Q: The target is a DUF2059 domain-containing protein from Aquimarina: MKNRFIGLVLFFIISLQSIAQQPTLTESVTQYLNINGTTEQYEHAVSSLLVMLKQQYASKNVPDTVWDELSQHKPTAINQIKAMLVSAYRSHFDQVEINDMIDFYKTPTGQQMIKDQTKLTQEDRDKMSFFYNSPTGKKILDESDALNKSVSEISENWSRGLYKSMTALLAEKGYVL

The starting antibody Fv, numbered sequentially along each chain, is: VH: QVQLQQSGPELVRPGASVKMSCKASGYFFLLYPIHWVKQRPGQALEWIGMIKPYNDKTTLNQKFRGKATLNVDKSSNTAYMQLSSLTSEDSAVYYCARLDGSTLYWGQGTTLTVSS VL: DIQMTQSPASLSASVGETVTITCRASENIYYRLTWYQQKQGKSPQLLVYNADKLAEGVPSRFSGSGSGTQFSLKINSLQPEDFGGYFCQHLFGLFLTFGGGTKLEVK

This is the structural model for those sequences.
Amino acid sequence: MKNRFIGLVLFFIISLQSIAQQPTLTESVTQYLNINGTTEQYEHAVSSLLVMLKQQYASKNVPDTVWDELSQHKPTAINQIKAMLVSAYRSHFDQVEINDMIDFYKTPTGQQMIKDQTKLTQEDRDKMSFFYNSPTGKKILDESDALNKSVSEISENWSRGLYKSMTALLAEKGYVL
Amino acid sequence: QVQLQQSGPELVRPGASVKMSCKASGYFFLLYPIHWVKQRPGQALEWIGMIKPYNDKTTLNQKFRGKATLNVDKSSNTAYMQLSSLTSEDSAVYYCARLDGSTLYWGQGTTLTVSS
Amino acid sequence: DIQMTQSPASLSASVGETVTITCRASENIYYRLTWYQQKQGKSPQLLVYNADKLAEGVPSRFSGSGSGTQFSLKINSLQPEDFGGYFCQHLFGLFLTFGGGTKLEVK
């Protein structure tokens, strides 16, 4: 009696979860940047920029607490670059194309491409060939020059702004090169 | 404007080590890998390896394991390559290069001469 | 590893002739092939990227073609400044491979 009602509730909850909302193009591109390794790359770049700043300011005796405060800006910086990259990707790809790209990168082959490309097998290369011969794959190749140019310009402007904001924060605390 | 400025020519004895530099300017150095390429006189280009400035990870061509060591100095936007246990086979022009999509932007090259 | 076989290794031609240089990849490399010109004593200069796209400032007498495993660089109506070295390059992930090169000499 209790088990049959509990079983019905669990089935109903599972059925509701299987009717997931369709993500927006913005949400899908954001997911794509997370799973294709782009987000991690920019996270490492921000961390390295902080290391670079520590080295440049070594003679200024900046306290560790100041560096800890600067590091609290990392999530905001990452959200800013991701939003700009999402805008660039949306100008080159539609929802179906982004879904195809997500589906490919979720495969073991797609994950291995990100993890360690030195370990791609011939089977991996064959699956890559199949993907890049698809309509989406050909679109990626056709758009690659324009997209790479946009991403490079966005990244340069963002990094210059980030450097300026970090040095401005240091200057407010009395630390100037 | 992207610039890769390499250190000057080197003349060294066999068995020595040499360290050459590649100073980058005009772009966000920490985001882009730096590649190193060898070219002996009249011969094809050989890929030595690359380094990612943002995480210091390197990948070397197996031929150059134990020969080449790659490093970066993030504060000066400079990549370094050290070549050890030099022989006459190491006499070449060495290029640094930055990836831009699927293509390379090249430095001017550093000439290494290994001579008794 | 992917190997790039470039041919011919040496080519003699006269000003005004049309020449074709080829690169063959040991595996499917899609459109990811780049052509460079290298004058003696100089660093390489980009000519063609993504198999068939001319770099900025490259004269229209240069053209690239091909996909998959077979690629060509064509130079129409050779000029005196076109003599020198040519090579292809492939990038797979982070791995660079180069063709053996072609020396284009005046006949």
């Amino acid at each position: 009696m209790k088990n049959r009602f509990i079983g019905l509730v669990l089935f109903f909850i599972i059925s509701l979860q299987s009717i997931a909302q369709q993500p927006t193009l913005t949400e899908s591109v954001t997911q794509y940047l997370n799973i294709n390794g782009t987000t991690e790359q920019y996270e490492h770049a921000v961390s390295s920029l902080l290391v670079m700043l520590k080295q440049q300011y070594a003679s200024k005796n900046v306290p560790d607490t100041v560096w800890d405060e600067l590091s609290q800006h990392k999530p905001t910086a990452i959200n800013q670059i991701k939003a700009m990259l999402v805008s660039a990707y949306r100008s080159h790809f539609d929802q179906v194309e982004i879904n195809d790209m997500i589906d490919f990168y979720k495969t073991p082959t797609g994950q291995q491409m990100i993890k360690d490309q030195t370990k791609l097998t011939q089977e991996d290369r064959d699956k890559m060939s199949f993907f890049y011969n698809s309509p989406t794959g050909k679109k990626i190749l056709d758009e690659s020059d324009a997209l790479n140019k946009s991403v490079s310009e966005i990244s340069e402007n963002w990094s210059r702004g980030l450097y300026k904001s970090m040095t401005a924060l240091l200057a407010e605390k009395g630390y100037v090169l | 404007q992207v610039q890769l400025q390499q250190s000057g020519p080197e003349l060294v004895r066999p068995g020595a080590s040499v360290k050459m530099s590649c100073k980058a300017s005009g772009y966000f150095f920490l985001l882009y890998p730096i590649h190193w390429v060898k070219q002996r006189p009249g011969q094809a280009l050989e890929w030595i390896g690359m380094i990612k400035p943002y995480n210091d990870k390197t990948t070397l061509n197996q031929k150059f394991r134990g020969k080449a060591t790659l490093n970066v100095d993030k504060s000066s936007n400079t990549a370094y390559m050290q070549l050890s246990s030099l022989t006459s086979e190491d006499s070449a022009v060495y290029y640094c290069a930055r990836l831009d999509g699927s293509t390379l932007y090249w430095g001017q090259g550093t000439t290494l001469t290994v001579s008794s | 590893d992917i190997q790039m076989t470039q041919s011919p290794a040496s080519l003699s031609a006269s000003v005004g002739e049309t020449v074709t240089i080829t690169c063959r990849a040991s595996e499917n490399i899609y459109y990811r092939l780049t052509w460079y010109q290298q004058k003696q004593g100089k660093s390489p200069q980009l000519l063609v990227y993504n198999a068939d796209k001319l770099a900025e400032g490259v004269p229209s007498r240069f053209s690239g073609s091909g996909s998959g495993t077979q690629f060509s660089l064509k130079i129409n109506s050779l000029q005196p400044e076109d003599f020198g070295g040519y090579f292809c390059q492939h990038l797979f992930g982070l791995f660079l491979t180069f063709g053996g090169g072609t020396k284009l000499e005046v006949k």

A: All structures and binding effects here are computational predictions, not measurements.

Q: Heavy-chain Tyr54, in CDR-H2, packs against target Gln41, His44 and Ala45 and makes a backbone hydrogen bond to Ser48. How would binding shift with Y54F?

A: It would likely weaken. Phe54 keeps those contacts, and heavy-chain Tyr32 gains one with target Ser152, so the contacts do not explain why removing the hydroxyl hurts.

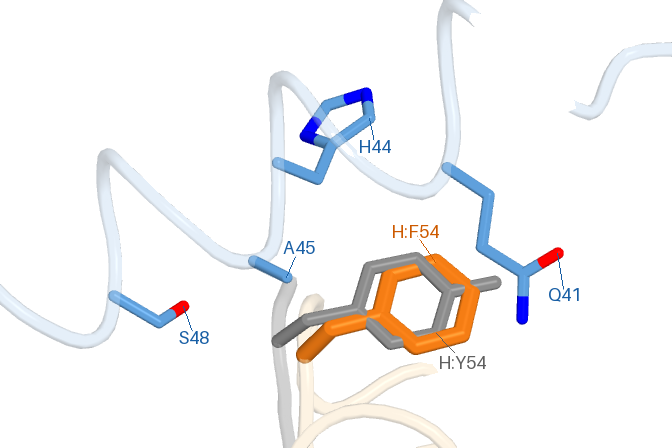
Heavy-chain Y54F, with the old side chain gray, the new one orange, and target Gln41, His44, Ala45 and Ser48 blue. Throughout, dashed lines are the polar contacts of just the one model drawn; the text counts only contacts that most of the models share.

Q: Light-chain Tyr30, in CDR-L1, rests on target Ser129 and Tyr132. Does Y30L make the binder less effective?

A: No, it is predicted to be about equally effective. Leu30 meets target Tyr132, Asn133 and Leu141, apparently trading one serviceable fit for another. The parent sequence stays.

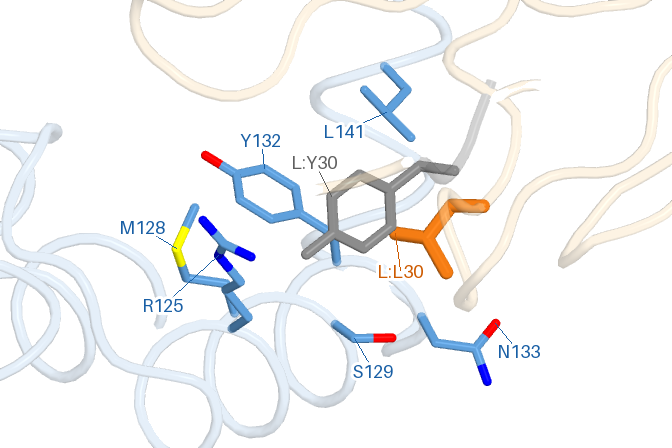
Light-chain Y30L near target Ser129, Tyr132, Asn133 and Leu141.

Q: Heavy-chain Gly26, in CDR-H1, only grazes target Glu156. I need a binder at least as good as the parent sequence. Does G26A clear that bar?

A: No, it is predicted to fall far short. Ala26 brushes target Met52, and nearby contacts rearrange. Heavy-chain Phe28 leaves target Ala45 and Ser159 for Glu156, heavy-chain Leu31 stops packing on Gln41, and heavy-chain Tyr27 reaches Ser159 and Tyr163. Glycine may allow a loop shape that alanine disfavors.

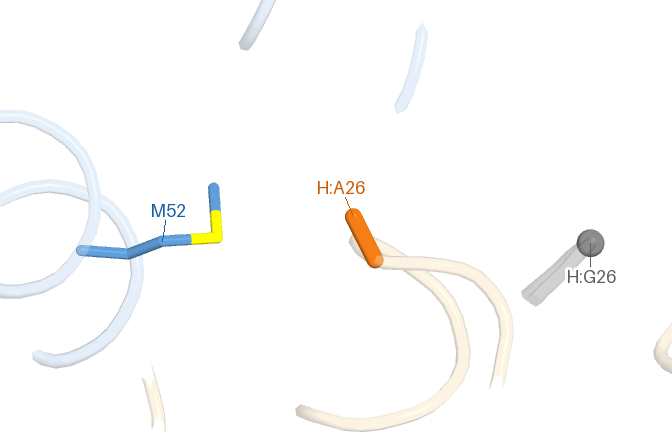
Heavy-chain G26A near target Met52, with the old binder laid onto the new pose.

Q: Heavy-chain Leu30, in CDR-H1, lies against target Ser48 and Leu49. If we make L30N, do we lose affinity?

A: Yes, predicted affinity falls. Asn30 hydrogen-bonds to the backbone of target Ser48 but loses Leu49. New light-chain hydrogen bonds to target Asn133 and Asp145 do not rescue it, suggesting that the nonpolar packing matters more.

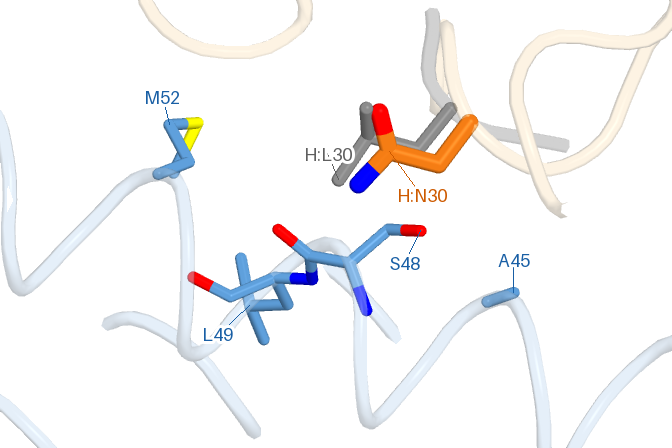
Heavy-chain L30N beside target Ala45, Ser48, Leu49 and Met52.

Q: Light-chain Asn50, in CDR-L2, hydrogen-bonds to target Ser144. Is the N50S variant a poorer binder than the parent sequence?

A: No, it is modelled as roughly equivalent, and is not kept. Ser50 loses that bond and just skims target Leu141, while heavy-chain Phe28 gains a backbone hydrogen bond to target Glu156. The lost bond seems either minor or compensated.

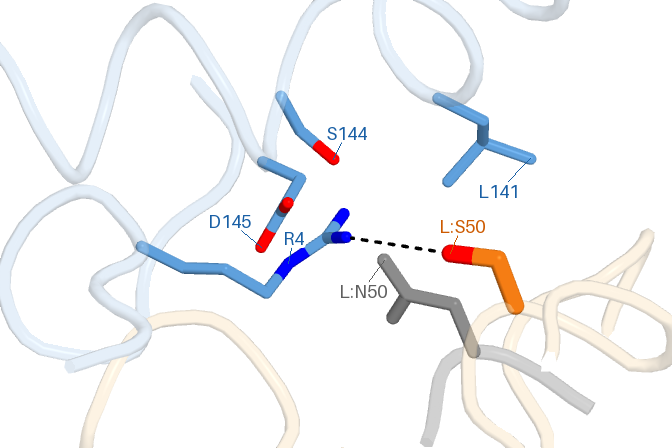
Light-chain N50S near target Leu141, Ser144 and Asp145.

Q: Heavy-chain Phe28, in CDR-H1, packs against target Ala45, Leu49, Trp158 and Ser159. Light-chain Gly93, in CDR-L3, lightly touches target Gln117. How would binding shift with heavy-chain F28W + light-chain G93R?

A: It would likely weaken sharply. Trp28 gains target Tyr42 and Ser155 but loses Leu49. Arg93 packs on target Gln117, while light-chain Leu94 loses its backbone hydrogen bond there and light-chain Phe92 leaves target Arg125. Added bulk could disturb either site, and neither mutation can be blamed alone.

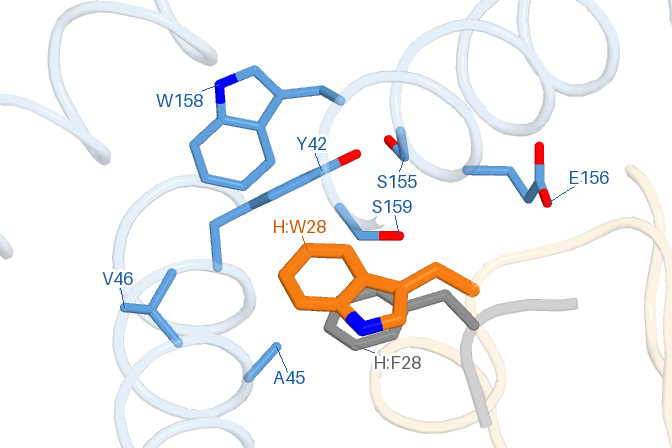
Heavy-chain F28W among target Tyr42, Ala45, Ser155, Trp158 and Ser159.

Q: Heavy-chain Tyr54 sits on target Gln41, His44 and Ala45, and light-chain Phe95, in CDR-L3, on target Thr118. Does heavy-chain Y54W + light-chain F95L make the binder less effective?

A: No, it is predicted to be more effective, and becomes the parent sequence. The pose shifts. Trp54 keeps target Gln41, His44 and the backbone bond to Ser48, while Leu95 touches both Gln117 and Thr118. Heavy-chain Leu31 takes over target Ala45, heavy-chain Asn55 reaches His44, and heavy-chain Phe28 gains a backbone bond to Glu156, though light-chain Tyr30 leaves Ser129. The binder may sit more snugly, but the two mutations' contributions cannot be separated.

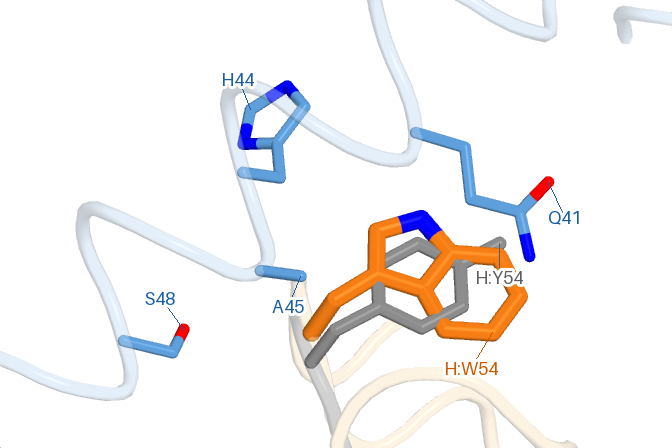
Heavy-chain Y54W beside target Gln41, His44, Ala45 and Ser48.

Q: Light-chain Tyr30 now hydrogen-bonds to target Asn133 and packs on Leu141. Does Y30F at least match the parent sequence?

A: Yes, it is predicted to surpass it, and is carried forward. The pose shifts again, and Phe30 packs against target Tyr132, Asn133 and Leu141 without the hydrogen bond. Leucine reached the same residues with no gain in the earlier background, so a flat, nonpolar ring may fill this patch better.

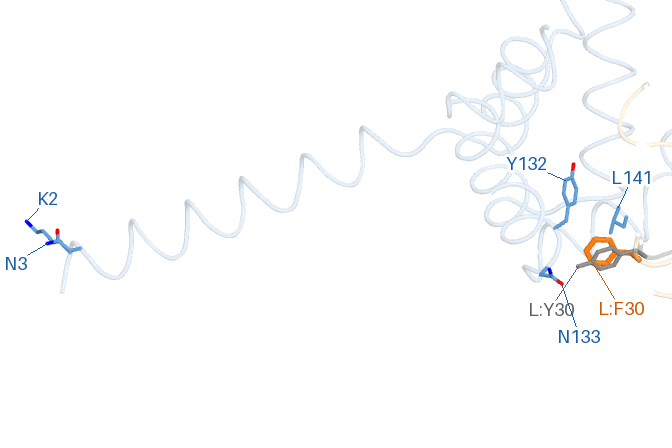
Light-chain Y30F near target Tyr132, Asn133 and Leu141.

Q: Heavy-chain Leu30 still rests on target Ser48 and Leu49. If we make L30F, do we lose affinity?

A: No, predicted affinity rises, and this becomes the parent sequence. Phe30 keeps both contacts and adds target Ala45 and Met52. Heavy-chain Phe28 picks up target Leu49, and heavy-chain framework Lys74 reaches Val51. Together with the asparagine result, this suggests that the largely nonpolar helix face rewards broader hydrophobic cover.

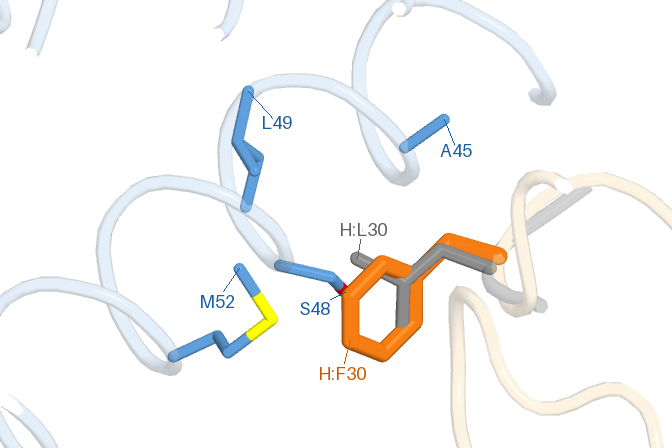
Heavy-chain L30F beside target Ala45, Ser48, Leu49 and Met52.

Q: Heavy-chain Tyr27, in CDR-H1, makes only glancing contact with target Glu156. Is the Y27F variant a poorer binder?

A: No, it is computed to be about equivalent. Phe27 is just as peripheral, so the hydroxyl probably contributes little. Tyr27 stays.

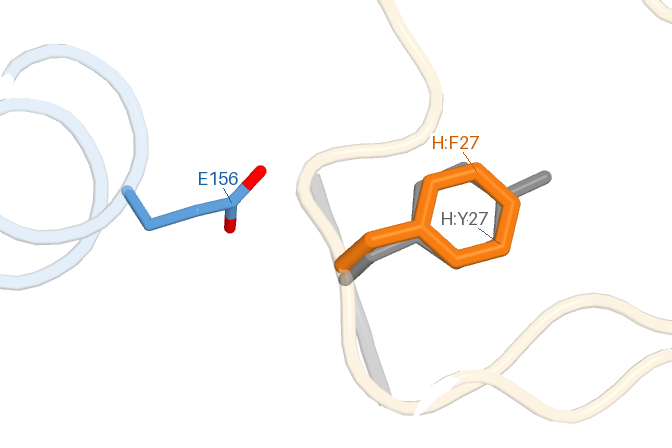
Heavy-chain Y27F near target Glu156.

Q: Light-chain Tyr31, in CDR-L1, packs on target Leu141 and hydrogen-bonds to the backbone of Leu141 and Asp142. How would binding shift with Y31N?

A: It would probably not shift much, so Tyr31 stays. Asn31 has no lasting target contact, and heavy-chain Thr59 loses target Thr118. The tyrosine's bonds may gain little over bonds to water.

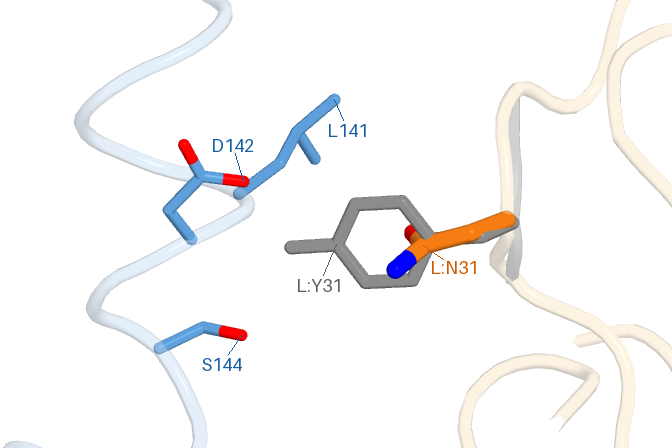
Light-chain Y31N near target Leu141, Asp142 and Ser144.

Q: Heavy-chain Thr59, in CDR-H2, touches Thr118 in a target loop. Does T59L make the binder less effective?

A: No, it is expected to be about as effective. Leu59 covers target Asp116 and Thr118, but light-chain Leu95 loses Thr118, so gain and loss may cancel. The parent sequence is unchanged.

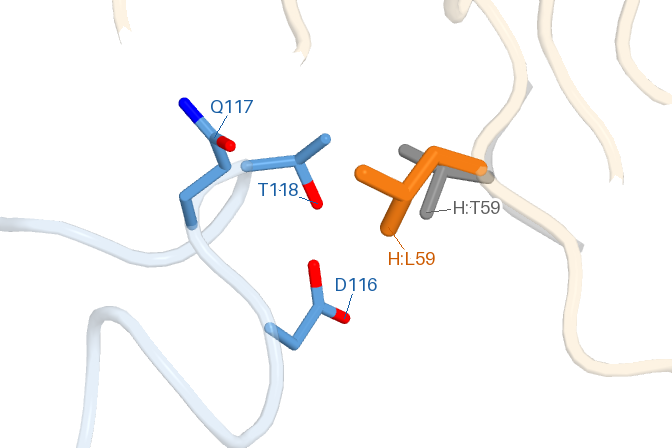
Heavy-chain T59L beside target Asp116, Gln117 and Thr118.

Q: Heavy-chain Tyr32, in CDR-H1, hydrogen-bonds to target Glu156, and heavy-chain Trp54 contacts target Gln41, His44 and Ser48. Does Y32E + W54Y hold up against the parent sequence?

A: No, it falls far short in the predictions. Tyr54 keeps the tryptophan's contacts, but Glu32 loses the hydrogen bond and only brushes target Ser152. Heavy-chain Phe28 loses target Ala45, Leu49 and its bond to Glu156, and new contacts with target Ser155 and Lys115 do not compensate. Repulsion between Glu32 and target Glu156 is plausible, though the reversion at heavy-chain 54 may also contribute.

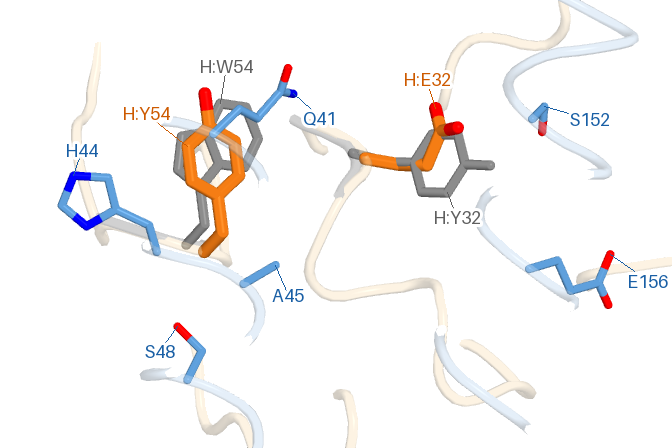
Heavy-chain Y32E + W54Y with target Gln41, His44, Ser48, Ser152 and Glu156.

Q: If we make heavy-chain Y32H alone, replacing the tyrosine that bonds to target Glu156, do we lose affinity?

A: No, predicted affinity is roughly kept, and Tyr32 stays. His32 only grazes target Glu156, and heavy-chain Thr59 loses target Thr118. The hydrogen bond thus looks dispensable, and its loss alone is unlikely to explain the previous variant.

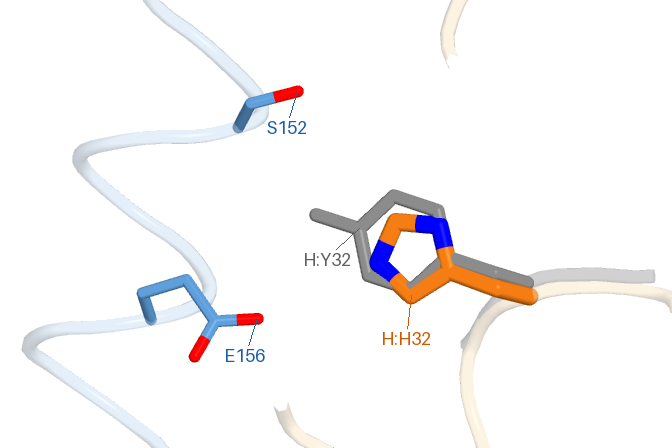
Heavy-chain Y32H near target Ser152 and Glu156.

Q: Light-chain Tyr31 still contacts target Leu141 and Asp142. Is the Y31G variant a poorer binder?

A: No, it is modelled as about equivalent, and is not adopted. Gly31 makes no persistent target contact, while light-chain Phe30 gains target Ser129. As with asparagine, the result suggests that this side chain adds little.

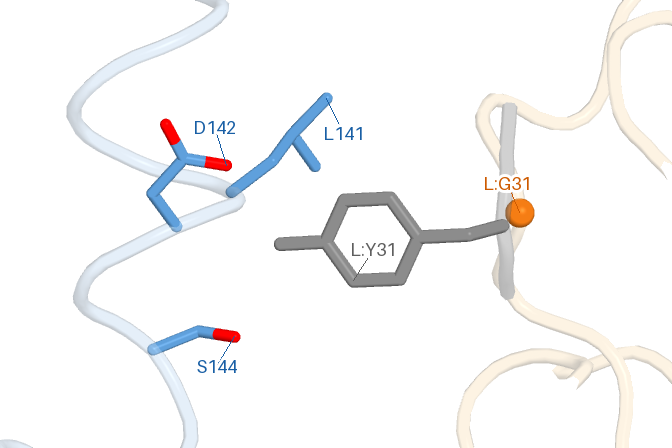
Light-chain Y31G near target Leu141, Asp142 and Ser144.

Q: Which design comes out best?

A: The one with heavy-chain L30F + Y54W and light-chain Y30F + F95L. It is predicted to bind far better than the starting design, with a confidently modelled interface.

Its sequence is: VH: QVQLQQSGPELVRPGASVKMSCKASGYFFFLYPIHWVKQRPGQALEWIGMIKPWNDKTTLNQKFRGKATLNVDKSSNTAYMQLSSLTSEDSAVYYCARLDGSTLYWGQGTTLTVSS VL: DIQMTQSPASLSASVGETVTITCRASENIFYRLTWYQQKQGKSPQLLVYNADKLAEGVPSRFSGSGSGTQFSLKINSLQPEDFGGYFCQHLFGLLLTFGGGTKLEVK

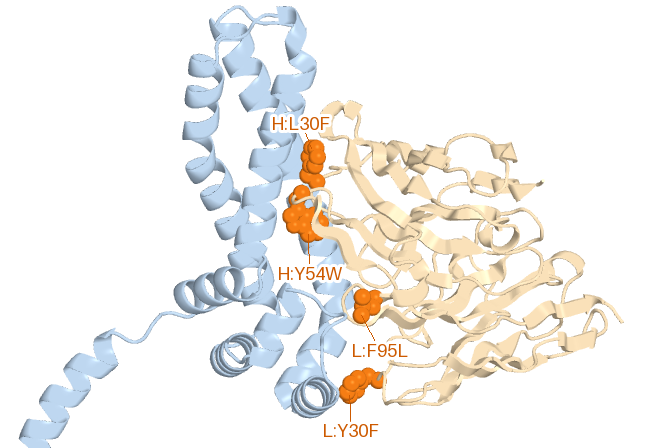
The final complex, with the target pale blue, the binder pale orange, and side chains that differ from the start as orange spheres.

Q: What does this target want from a binder?

A: The predictions favor nonpolar rings on two patches. One is the target helix face around Ala45, Leu49 and Met52, covered by heavy-chain Phe28 and Phe30, with heavy-chain Leu31 alongside on Gln41 and Tyr42. The other is target Tyr132, Asn133 and Leu141, covered by light-chain Phe30.

They also favor, as a pair, heavy-chain Trp54 against target Gln41 and His44 and light-chain Leu95 against target Gln117 and Thr118. Light-chain Glu27 retains a salt bridge to target Arg125, though its value is untested. Heavy-chain 27 and 59 and light-chain 31 and 50 tolerate the substitutions tried, as heavy-chain 32 tolerates histidine, so several side-chain hydrogen bonds appear optional.

The predictions argue for keeping heavy-chain Gly26 and avoiding asparagine at heavy-chain 30 or phenylalanine at heavy-chain 54. They also disfavor heavy-chain F28W + light-chain G93R, and heavy-chain Y32E + W54Y, which puts an acid near target Glu156, although both verdicts apply only to the pairs.